# Designing a minibinder for an Algoriphagus tissue inhibitor of metalloproteinase

How can a small protein grip a surface made largely of loops? This site on the Algoriphagus tissue inhibitor of metalloproteinase mixes a run of prolines, whose backbone nitrogens cannot donate hydrogen bonds, with hydrophobic and charged side chains. A binder must cover nonpolar surface without stranding polar groups.

Target sequence, possibly a single domain: MNFILVFLLVTELYSEKLCDCYFQEDLASAQKLNYEESDLIFLGKIVERNDDGSFKFEVLETLKGEEVGFVIGSLTNSCTIFPDENEEFWLVYTNSPNSDEFITMSQCGLSRSFKFPYLLKFTSPPPPRNPSDPTLHLESELEYSKKRIEALEILKSEIEQLRKWKELN

Starting 72-residue binder: MEKFFIWYWGRYPFVAPSDEPESEQVRAQVKDGKLWFELSDGKVYKVPASLVKKDNPDFVEVEAEFVEEVEQ

Predicted complex (target, then binder):
């Protein structure tokens, strides 16, 4: 058996998997579970984005876990999030970093930016914008706006709940 | 080749069948420069990610490569 054949067989067995999130019944249950399972929950601001898939948060408010000023995050698998250029402020649910580790943000969890505050497991996309039909285009703009308002209200209420939990613990 | 409407909502791409876009809408995933998606019938497709612009909710029509059909 030559090295080319062995290499091809190993490559087929070592294929990357697409992200597949476990089922959650409802938002309130997901919020409680993510609160309980997270070591660190914070409001943060992205201050670095690097080509190697790493990024840095300035921690503006700690909602659970040890107070820290900055944390380093990184991509590790198909489920981790890398913050986009226009995503500045975030609510983050994550693991506790240590000297040799970084935080991760999972698209299966509740971490999200204020720019894109949607939890896709609990909301569907609005209809896409039709570039050629102005009535359908306007209807889509209305639906995008309604979903954004609802998502921001949920995010605001969630942050208030996390502050209350911090006060009680 | 089957044709689909693809658009972005923020960082996430979405897909619908071009001939019946109201029948379903699914989220695609980006992997290795491609958009991958599975329809409700279990059929899996991929397209080059470069065919669709990020952060653009205007749909575009693309042809997709059939990959496999998974058990429903």
């Amino acid at each position: 058996m030559n090295f080319i054949l062995v290499f091809l067989l190993v490559t087929e067995l070592y294929s990357e998997k697409l992200c597949d999130c476990y089922f959650q019944e409802d938002l309130a249950s997901a919020q409680k579970l993510n609160y309980e399972e997270s070591d660190l929950i914070f409001l943060g601001k992205i201050v670095e984005r690097n080509d190697d898939g790493s990024f840095k948060f300035e921690v503006l408010e700690t909602l659970k876990g040890e107070e820290v000023g900055f944390v380093i995050g990184s991509l590790t698998n198909s489920c981790t999030i890398f913050p986009d250029e226009n995503e500045e402020f975030w609510l983050v649910y994550t693991n506790s970093p240590n000297s040799d580790e970084f935080i991760t943000m999972s698209q299966c969890g509740l971490s999200r930016s204020f720019k894109f505050p949607y939890l896709l497991k609990f909301t569907s996309p609005p209809p896409p914008r039709n570039p050629s039909d102005p009535t359908l285009h306007l209807e889509s703009e209305l639906e995008y706006s309604k979903k954004r308002i609802e998502a921001l209200e949920i995010l605001k209420s969630e942050i208030e709940q996390l502050r209350k939990w911090k006060e009680l613990n | 080749m089957e044709k689909f409407f693809i658009w972005y909502w923020g960082r996430y791409p979405f897909v619908a069948p071009s001939d019946e876009p109201e029948s379903e809408q699914v989220r695609a995933q980006v992997k290795d420069g491609k958009l991958w998606f599975e329809l409700s019938d279990g059929k899996v497709y991929k397209v080059p990610a470069s065919l669709v612009k990020k952060d653009n909710p205007d749909f575009v029509e693309v042809e997709a490569e059939f990959v496999e059909e998974v058990e429903q």

All structures and binding effects here are computed, and none of these binders has been made or tested. Each mutant is built on and compared with the current lead, initially the starting design. Mutations always refer to the binder.

## 1. What does R11S/Q29R do to the starting design?

Prediction: Computed binding goes down. Binder loop residue R11 forms salt bridges with target D84 and E87, whereas serine only rests against D84. On strand 3, arginine gains a salt bridge to target E16 and keeps L18, but loses glutamine's hydrogen bond to the C19 backbone. Either mutation could be responsible, and neither is kept.

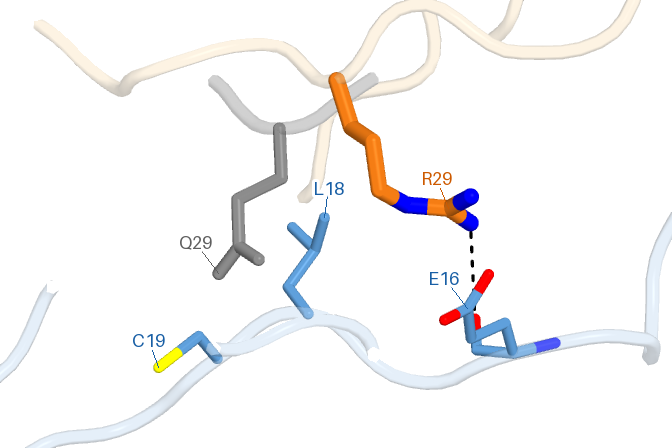
Q29R beside target E16, L18 and C19, with the old side chain gray, the new one orange and target residues blue. Throughout, dashed lines are the polar contacts of just the one model drawn; the text follows the consensus of the predictions, so the two can differ.

## 2. How does Q29Y fare on strand 3?

Prediction: Computed binding holds about level. Tyrosine still lies against target L18 but gives up the hydrogen bond to C19. That bond seems dispensable, at least with a ring in its place. The current lead stands.

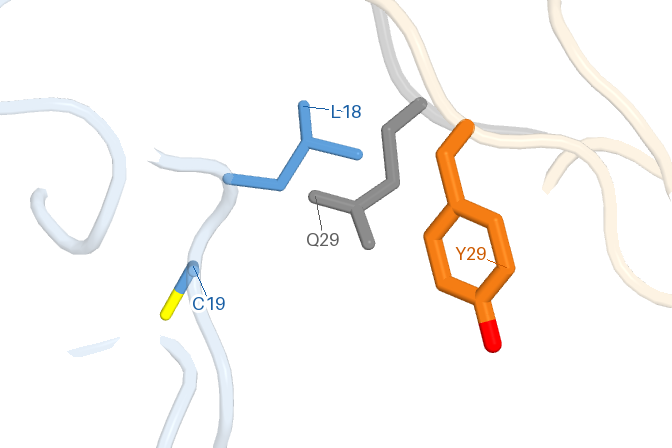
Q29Y with target L18 and C19.

## 3. What follows from the loop mutations G10L/D55T?

Prediction: Computed binding goes down sharply, and the mutant cannot be placed reliably on the target. Binder G10 only grazes target F116, and D55 has no lasting partner. Glycine may permit a turn that leucine strains, but the pair hides which mutation matters. Both are dropped.

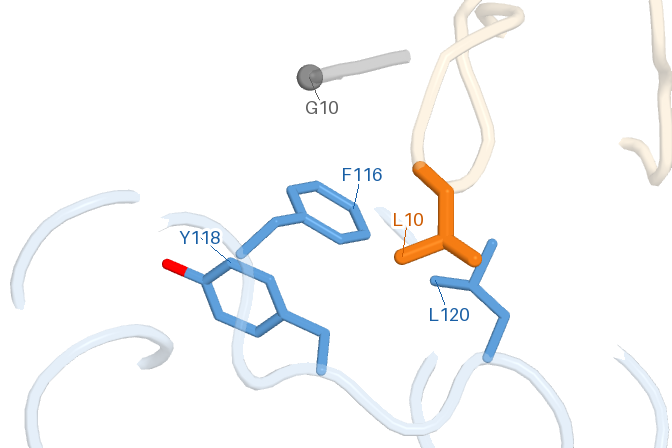
G10L laid onto the earlier design's pose, near target F116, Y118 and L120.

## 4. What happens with F14W on strand 2?

Prediction: Computed binding goes up. Phenylalanine touches target L120 and P125, while tryptophan lies along S124 and P125. Its broader ring plausibly covers the start of the proline run better. Binder R11 also adjusts, trading its bridge with target D84 for a hydrogen bond to the F82 backbone and contact with F116. F14W becomes the current lead.

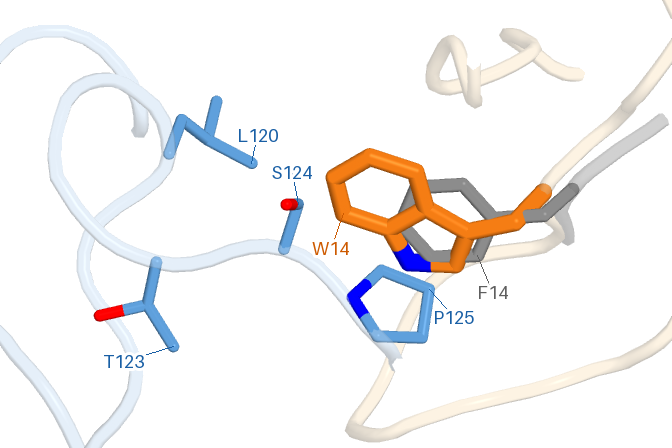
F14W among target L120, T123, S124 and P125.

## 5. Where does G10A/K31E take the design?

Prediction: Steeply down goes computed binding, with no dependable arrangement of the complex. In the current lead, binder G10 brushes target F116 and Y118, and K31 on strand 3 lies against target E16 and L18. Glutamate could repel E16, or even a methyl group could disturb the glycine loop. Neither mutation is carried forward.

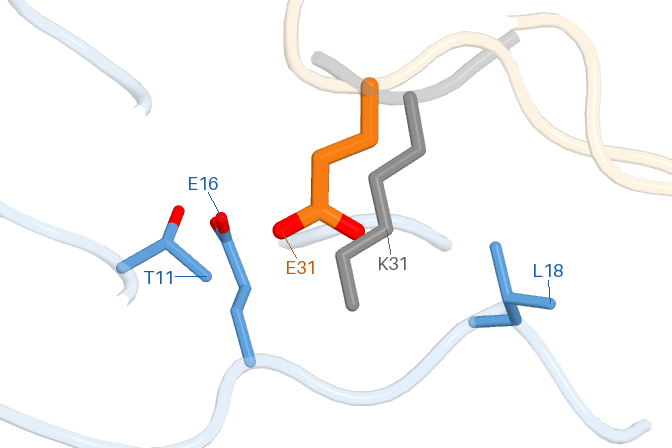
K31E laid onto the earlier design's pose, near target T11, E16 and L18.

## 6. What is the effect of the loop mutation P21K?

Prediction: There is a large fall in computed binding. Binder P21 sits against target P128, and with lysine the model finds no convincing placement. Proline probably supplies both a nonpolar face and a rigid loop, which a flexible, charged side chain cannot. P21 stays.

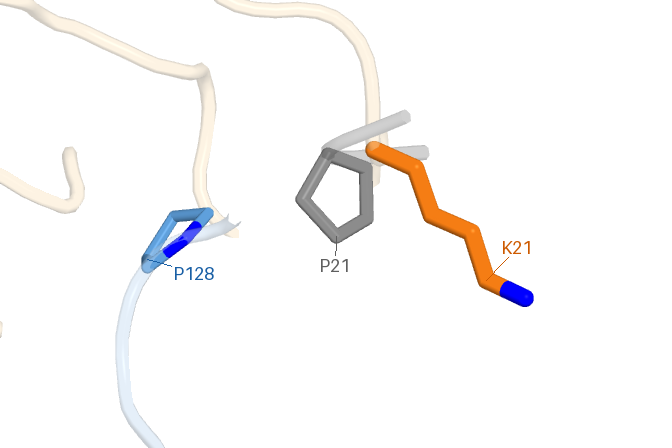
P21K next to target P128.

## 7. How does the binder respond to F59P?

Prediction: Its computed binding goes up. The loop phenylalanine spans target P128, R129, N130 and P131, whereas proline here meets only P128. The contacts do not explain the gain, though a stiffer loop might. The current lead is now F14W/F59P.

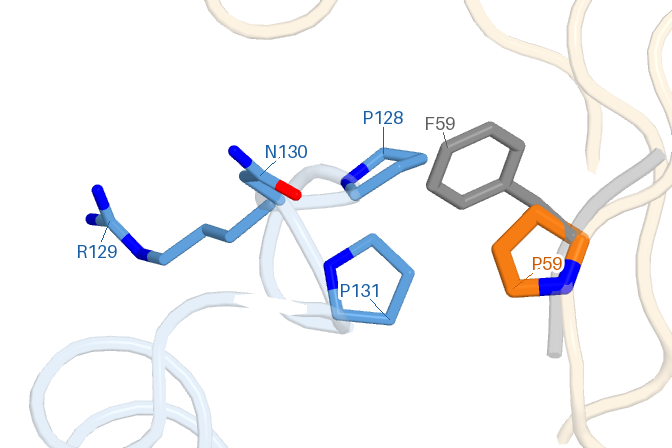
F59P alongside target P128, R129, N130 and P131.

## 8. What does W9Y change on strand 1?

Prediction: The mutation sends computed binding down. Binder W9 reaches target Y118, T123, S124, P125, Y144 and K147. Tyrosine keeps Y118, P125 and Y144 and adds P126, but lets go of the rest. A single ring seems too small to span this space between loop and helix, and W9 remains.

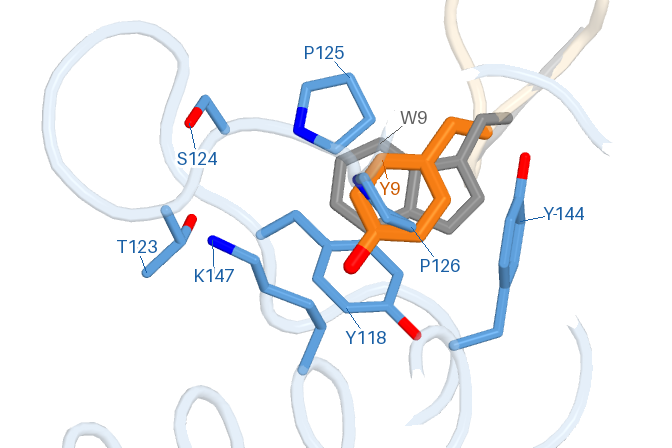
W9Y among target Y118, T123 to P126, Y144 and K147.

## 9. What comes of Y12T on strand 2?

Prediction: Computed binding declines. Tyrosine touches target Q107 and L120, but the shorter threonine reaches only L120. Neighboring binder R11 also loses its hold on target F82 and F116, so the ring may both fill space and help position that arginine. Y12 is retained.

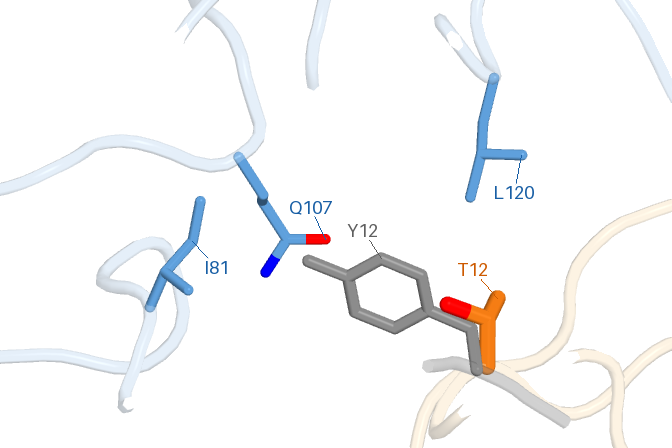
Y12T with target I81, Q107 and L120.

## 10. How does the pair A16V/D32M perform?

Prediction: With this pair, computed binding goes up. On binder strand 2, valine settles against target P128, which alanine hardly reaches. Loop residue M32 finds no regular partner, but replacing aspartate removes a negative charge near target E16. Binder Q25 also gains hydrogen bonds to the backbone of target P125 and P126. Closer packing, less repulsion or both could account for the rise. The current lead becomes F14W/A16V/D32M/F59P.

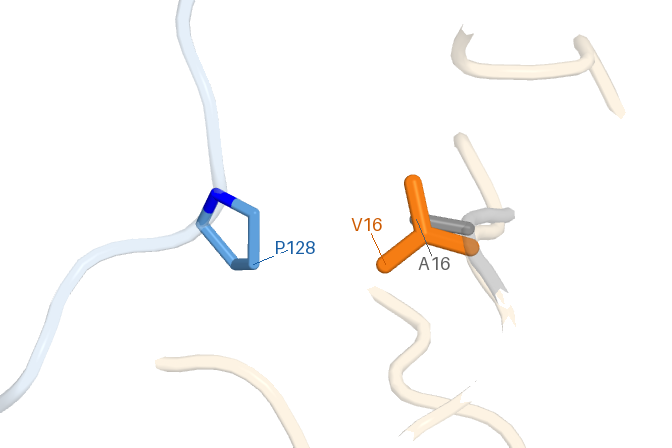
A16V beside target P128.

## 11. What does W9Y/R11G do?

Prediction: Computed binding goes down heavily, and no trustworthy complex emerges. The mutant shrinks the ring between target Y118, P125 and Y144, and deletes the side chain that bonds to target F82 and E87. W9Y alone costs less in an earlier lead, suggesting that losing arginine adds to the damage. Both mutations are discarded.

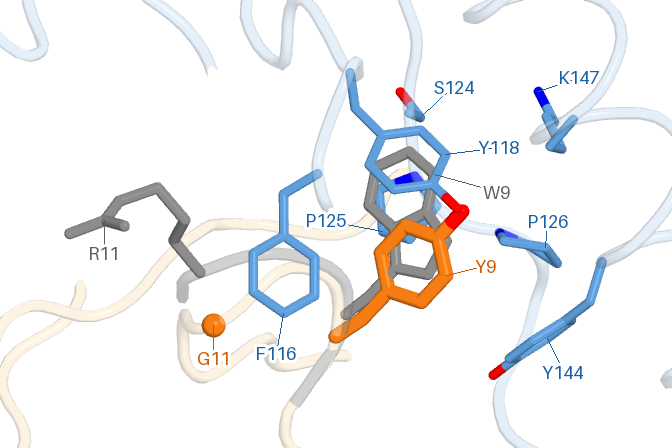
W9Y/R11G near target F116, Y118, P125, Y144 and K147.

## 12. How do the loops take R27Q/P57I?

Prediction: The result is lower computed binding. Glutamine keeps binder R27's contact with target L120 but not its hydrogen bond to Q107, perhaps for lack of reach. Isoleucine touches target R129 as proline does and adds a backbone hydrogen bond, while binder D58 leaves target P131. The effects cannot be separated, and the current lead is unchanged.

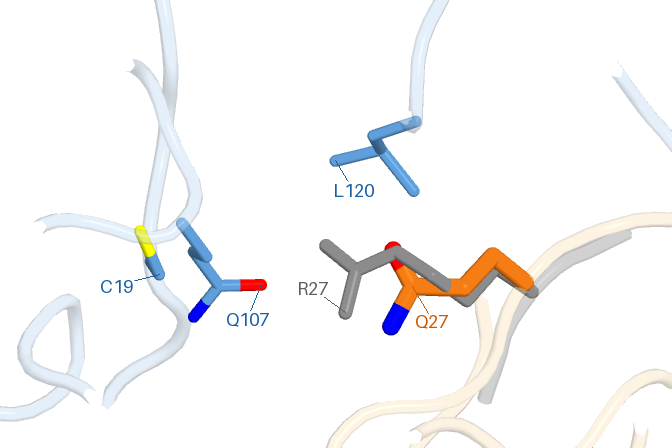
R27Q with target C19, Q107 and L120.

## 13. What happens when P21F/K54Y puts aromatic rings in the loops?

Prediction: Computed binding goes far down. Phenylalanine loses proline's contact with target P128. Tyrosine lies against target D84 and F116 but cannot replace lysine's salt bridge to D84. The binder also moves on the target, and its W7 loses target P125 and Y144. This fits a need for P21, although K54Y may contribute. Neither is adopted.

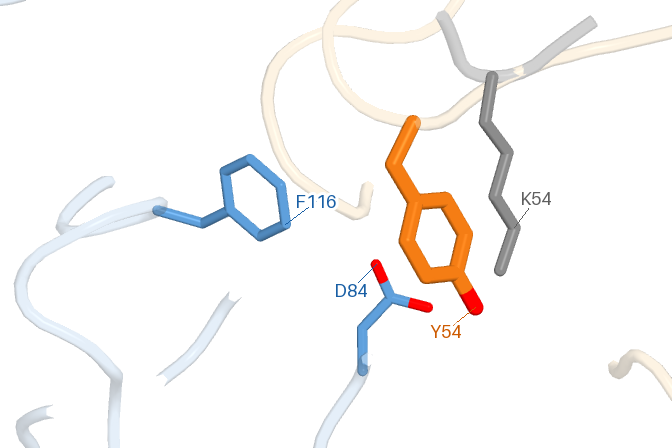
K54Y beside target D84 and F116.

## 14. What does the reversion W14F do in this background?

Prediction: A large drop in computed binding follows. Phenylalanine keeps target P125 and returns to L120, leaving S124. Binder F5 and P21 also come away from target P128. Tryptophan thus seems to help seat the binder along the whole proline run, and it stays.

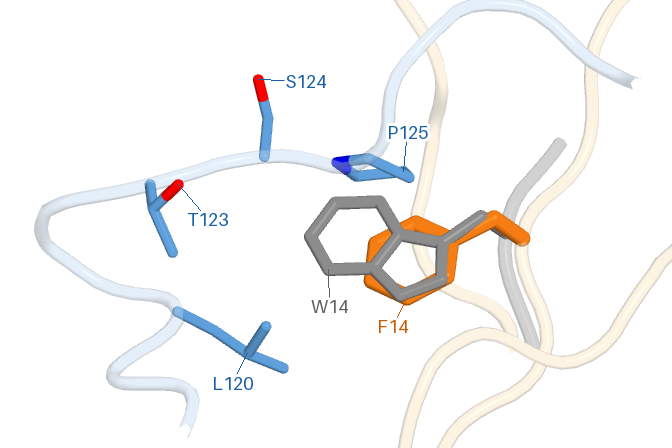
W14F among target L120, T123, S124 and P125.

## 15. How does G10F fare alone?

Prediction: It takes computed binding sharply down. The ring meets target F116, Y118 and L120, where glycine makes little contact. Elsewhere, binder R11 and K31 lose hydrogen bonds to the backbone of target F82 and E16, respectively. Together with the leucine and alanine mutants, this suggests that a side chain here distorts the loop or the fit. Glycine is kept.

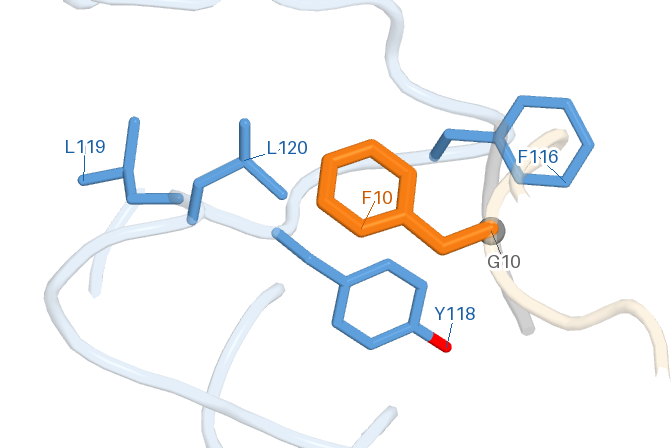
G10F against target F116, Y118, L119 and L120.

## 16. What is the effect of R11H?

Prediction: Computed binding goes down. Histidine nestles against target I81, W90 and F116 and hydrogen-bonds to E87, but lacks arginine's salt bridge to E87 and bond to the F82 backbone. A shorter, mostly neutral side chain apparently suits this acidic patch less well. R11 remains.

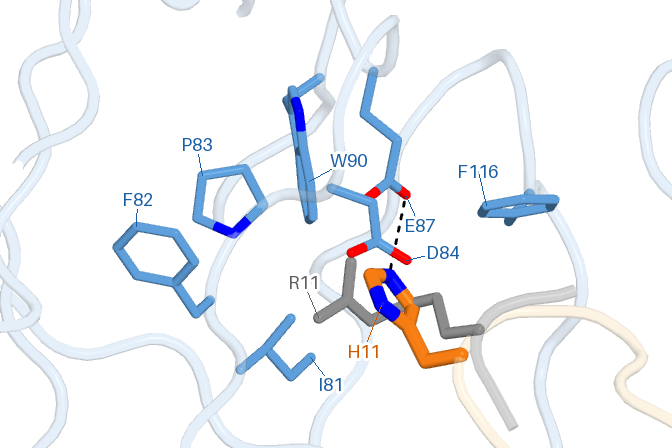
R11H among target I81, F82, D84, E87, W90 and F116.

## 17. What follows from R11G/D58R?

Prediction: Computed binding suffers a large fall. Glycine gives up the bonds to target F82 and E87 and only skims F116. Arginine at 58 scarcely reaches target P131, which aspartate touches, and binder P57 and P59 both lose target R129. Repulsion from R129 may compound the loss of R11, but neither mutation is isolated or kept.

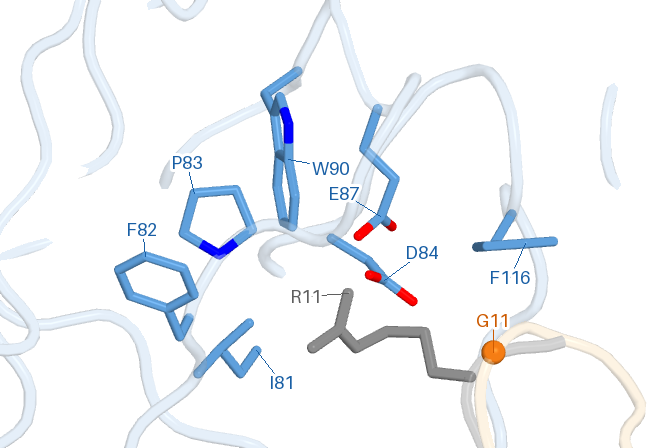
R11G near target I81, F82, D84, E87, W90 and F116.

## The resulting design

The best design overall is F14W/A16V/D32M/F59P. Its computed binding is far above that of the start, and its interface is modelled with confidence.

Final sequence: MEKFFIWYWGRYPWVVPSDEPESEQVRAQVKMGKLWFELSDGKVYKVPASLVKKDNPDPVEVEAEFVEEVEQ

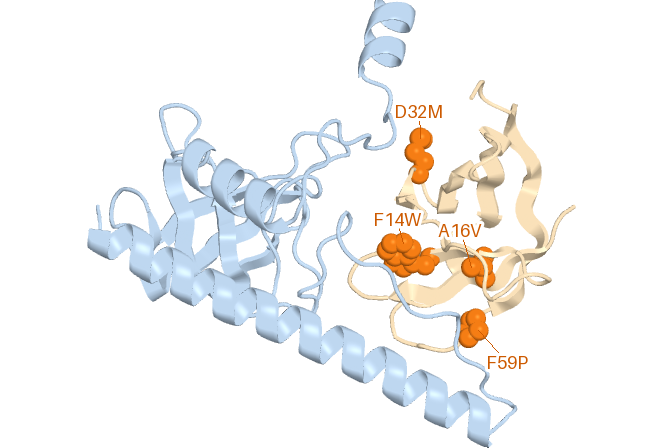
The whole final complex, with the target pale blue, the binder pale orange and side chains that differ from the start as orange spheres.

## What this target wants from a binder

The predictions favor nonpolar cover along the target's proline run: tryptophans at binder positions 9 and 14 around S124 and P125, and proline at 21 against P128. Binder F5, W7, V16 and P59 also meet P128, though F5 and W7 are never varied and V16 arrives only with D32M. Position 12 does better with tyrosine than threonine beside target Q107 and L120.

Among polar contacts, they favor arginine at binder position 11, facing target E87 and the F82 backbone. Binder R27 and K54 reach target Q107 and D84, but their support comes only from paired mutations. Position 29 accepts glutamine or tyrosine against target L18.

The predictions argue against a side chain at binder position 10, smaller rings at 9 or 14, replacing P21 and, more tentatively, acidic residues near target E16. Extra contact is a poor guide by itself: G10F adds it and lowers computed binding, while F59P sheds it and raises computed binding.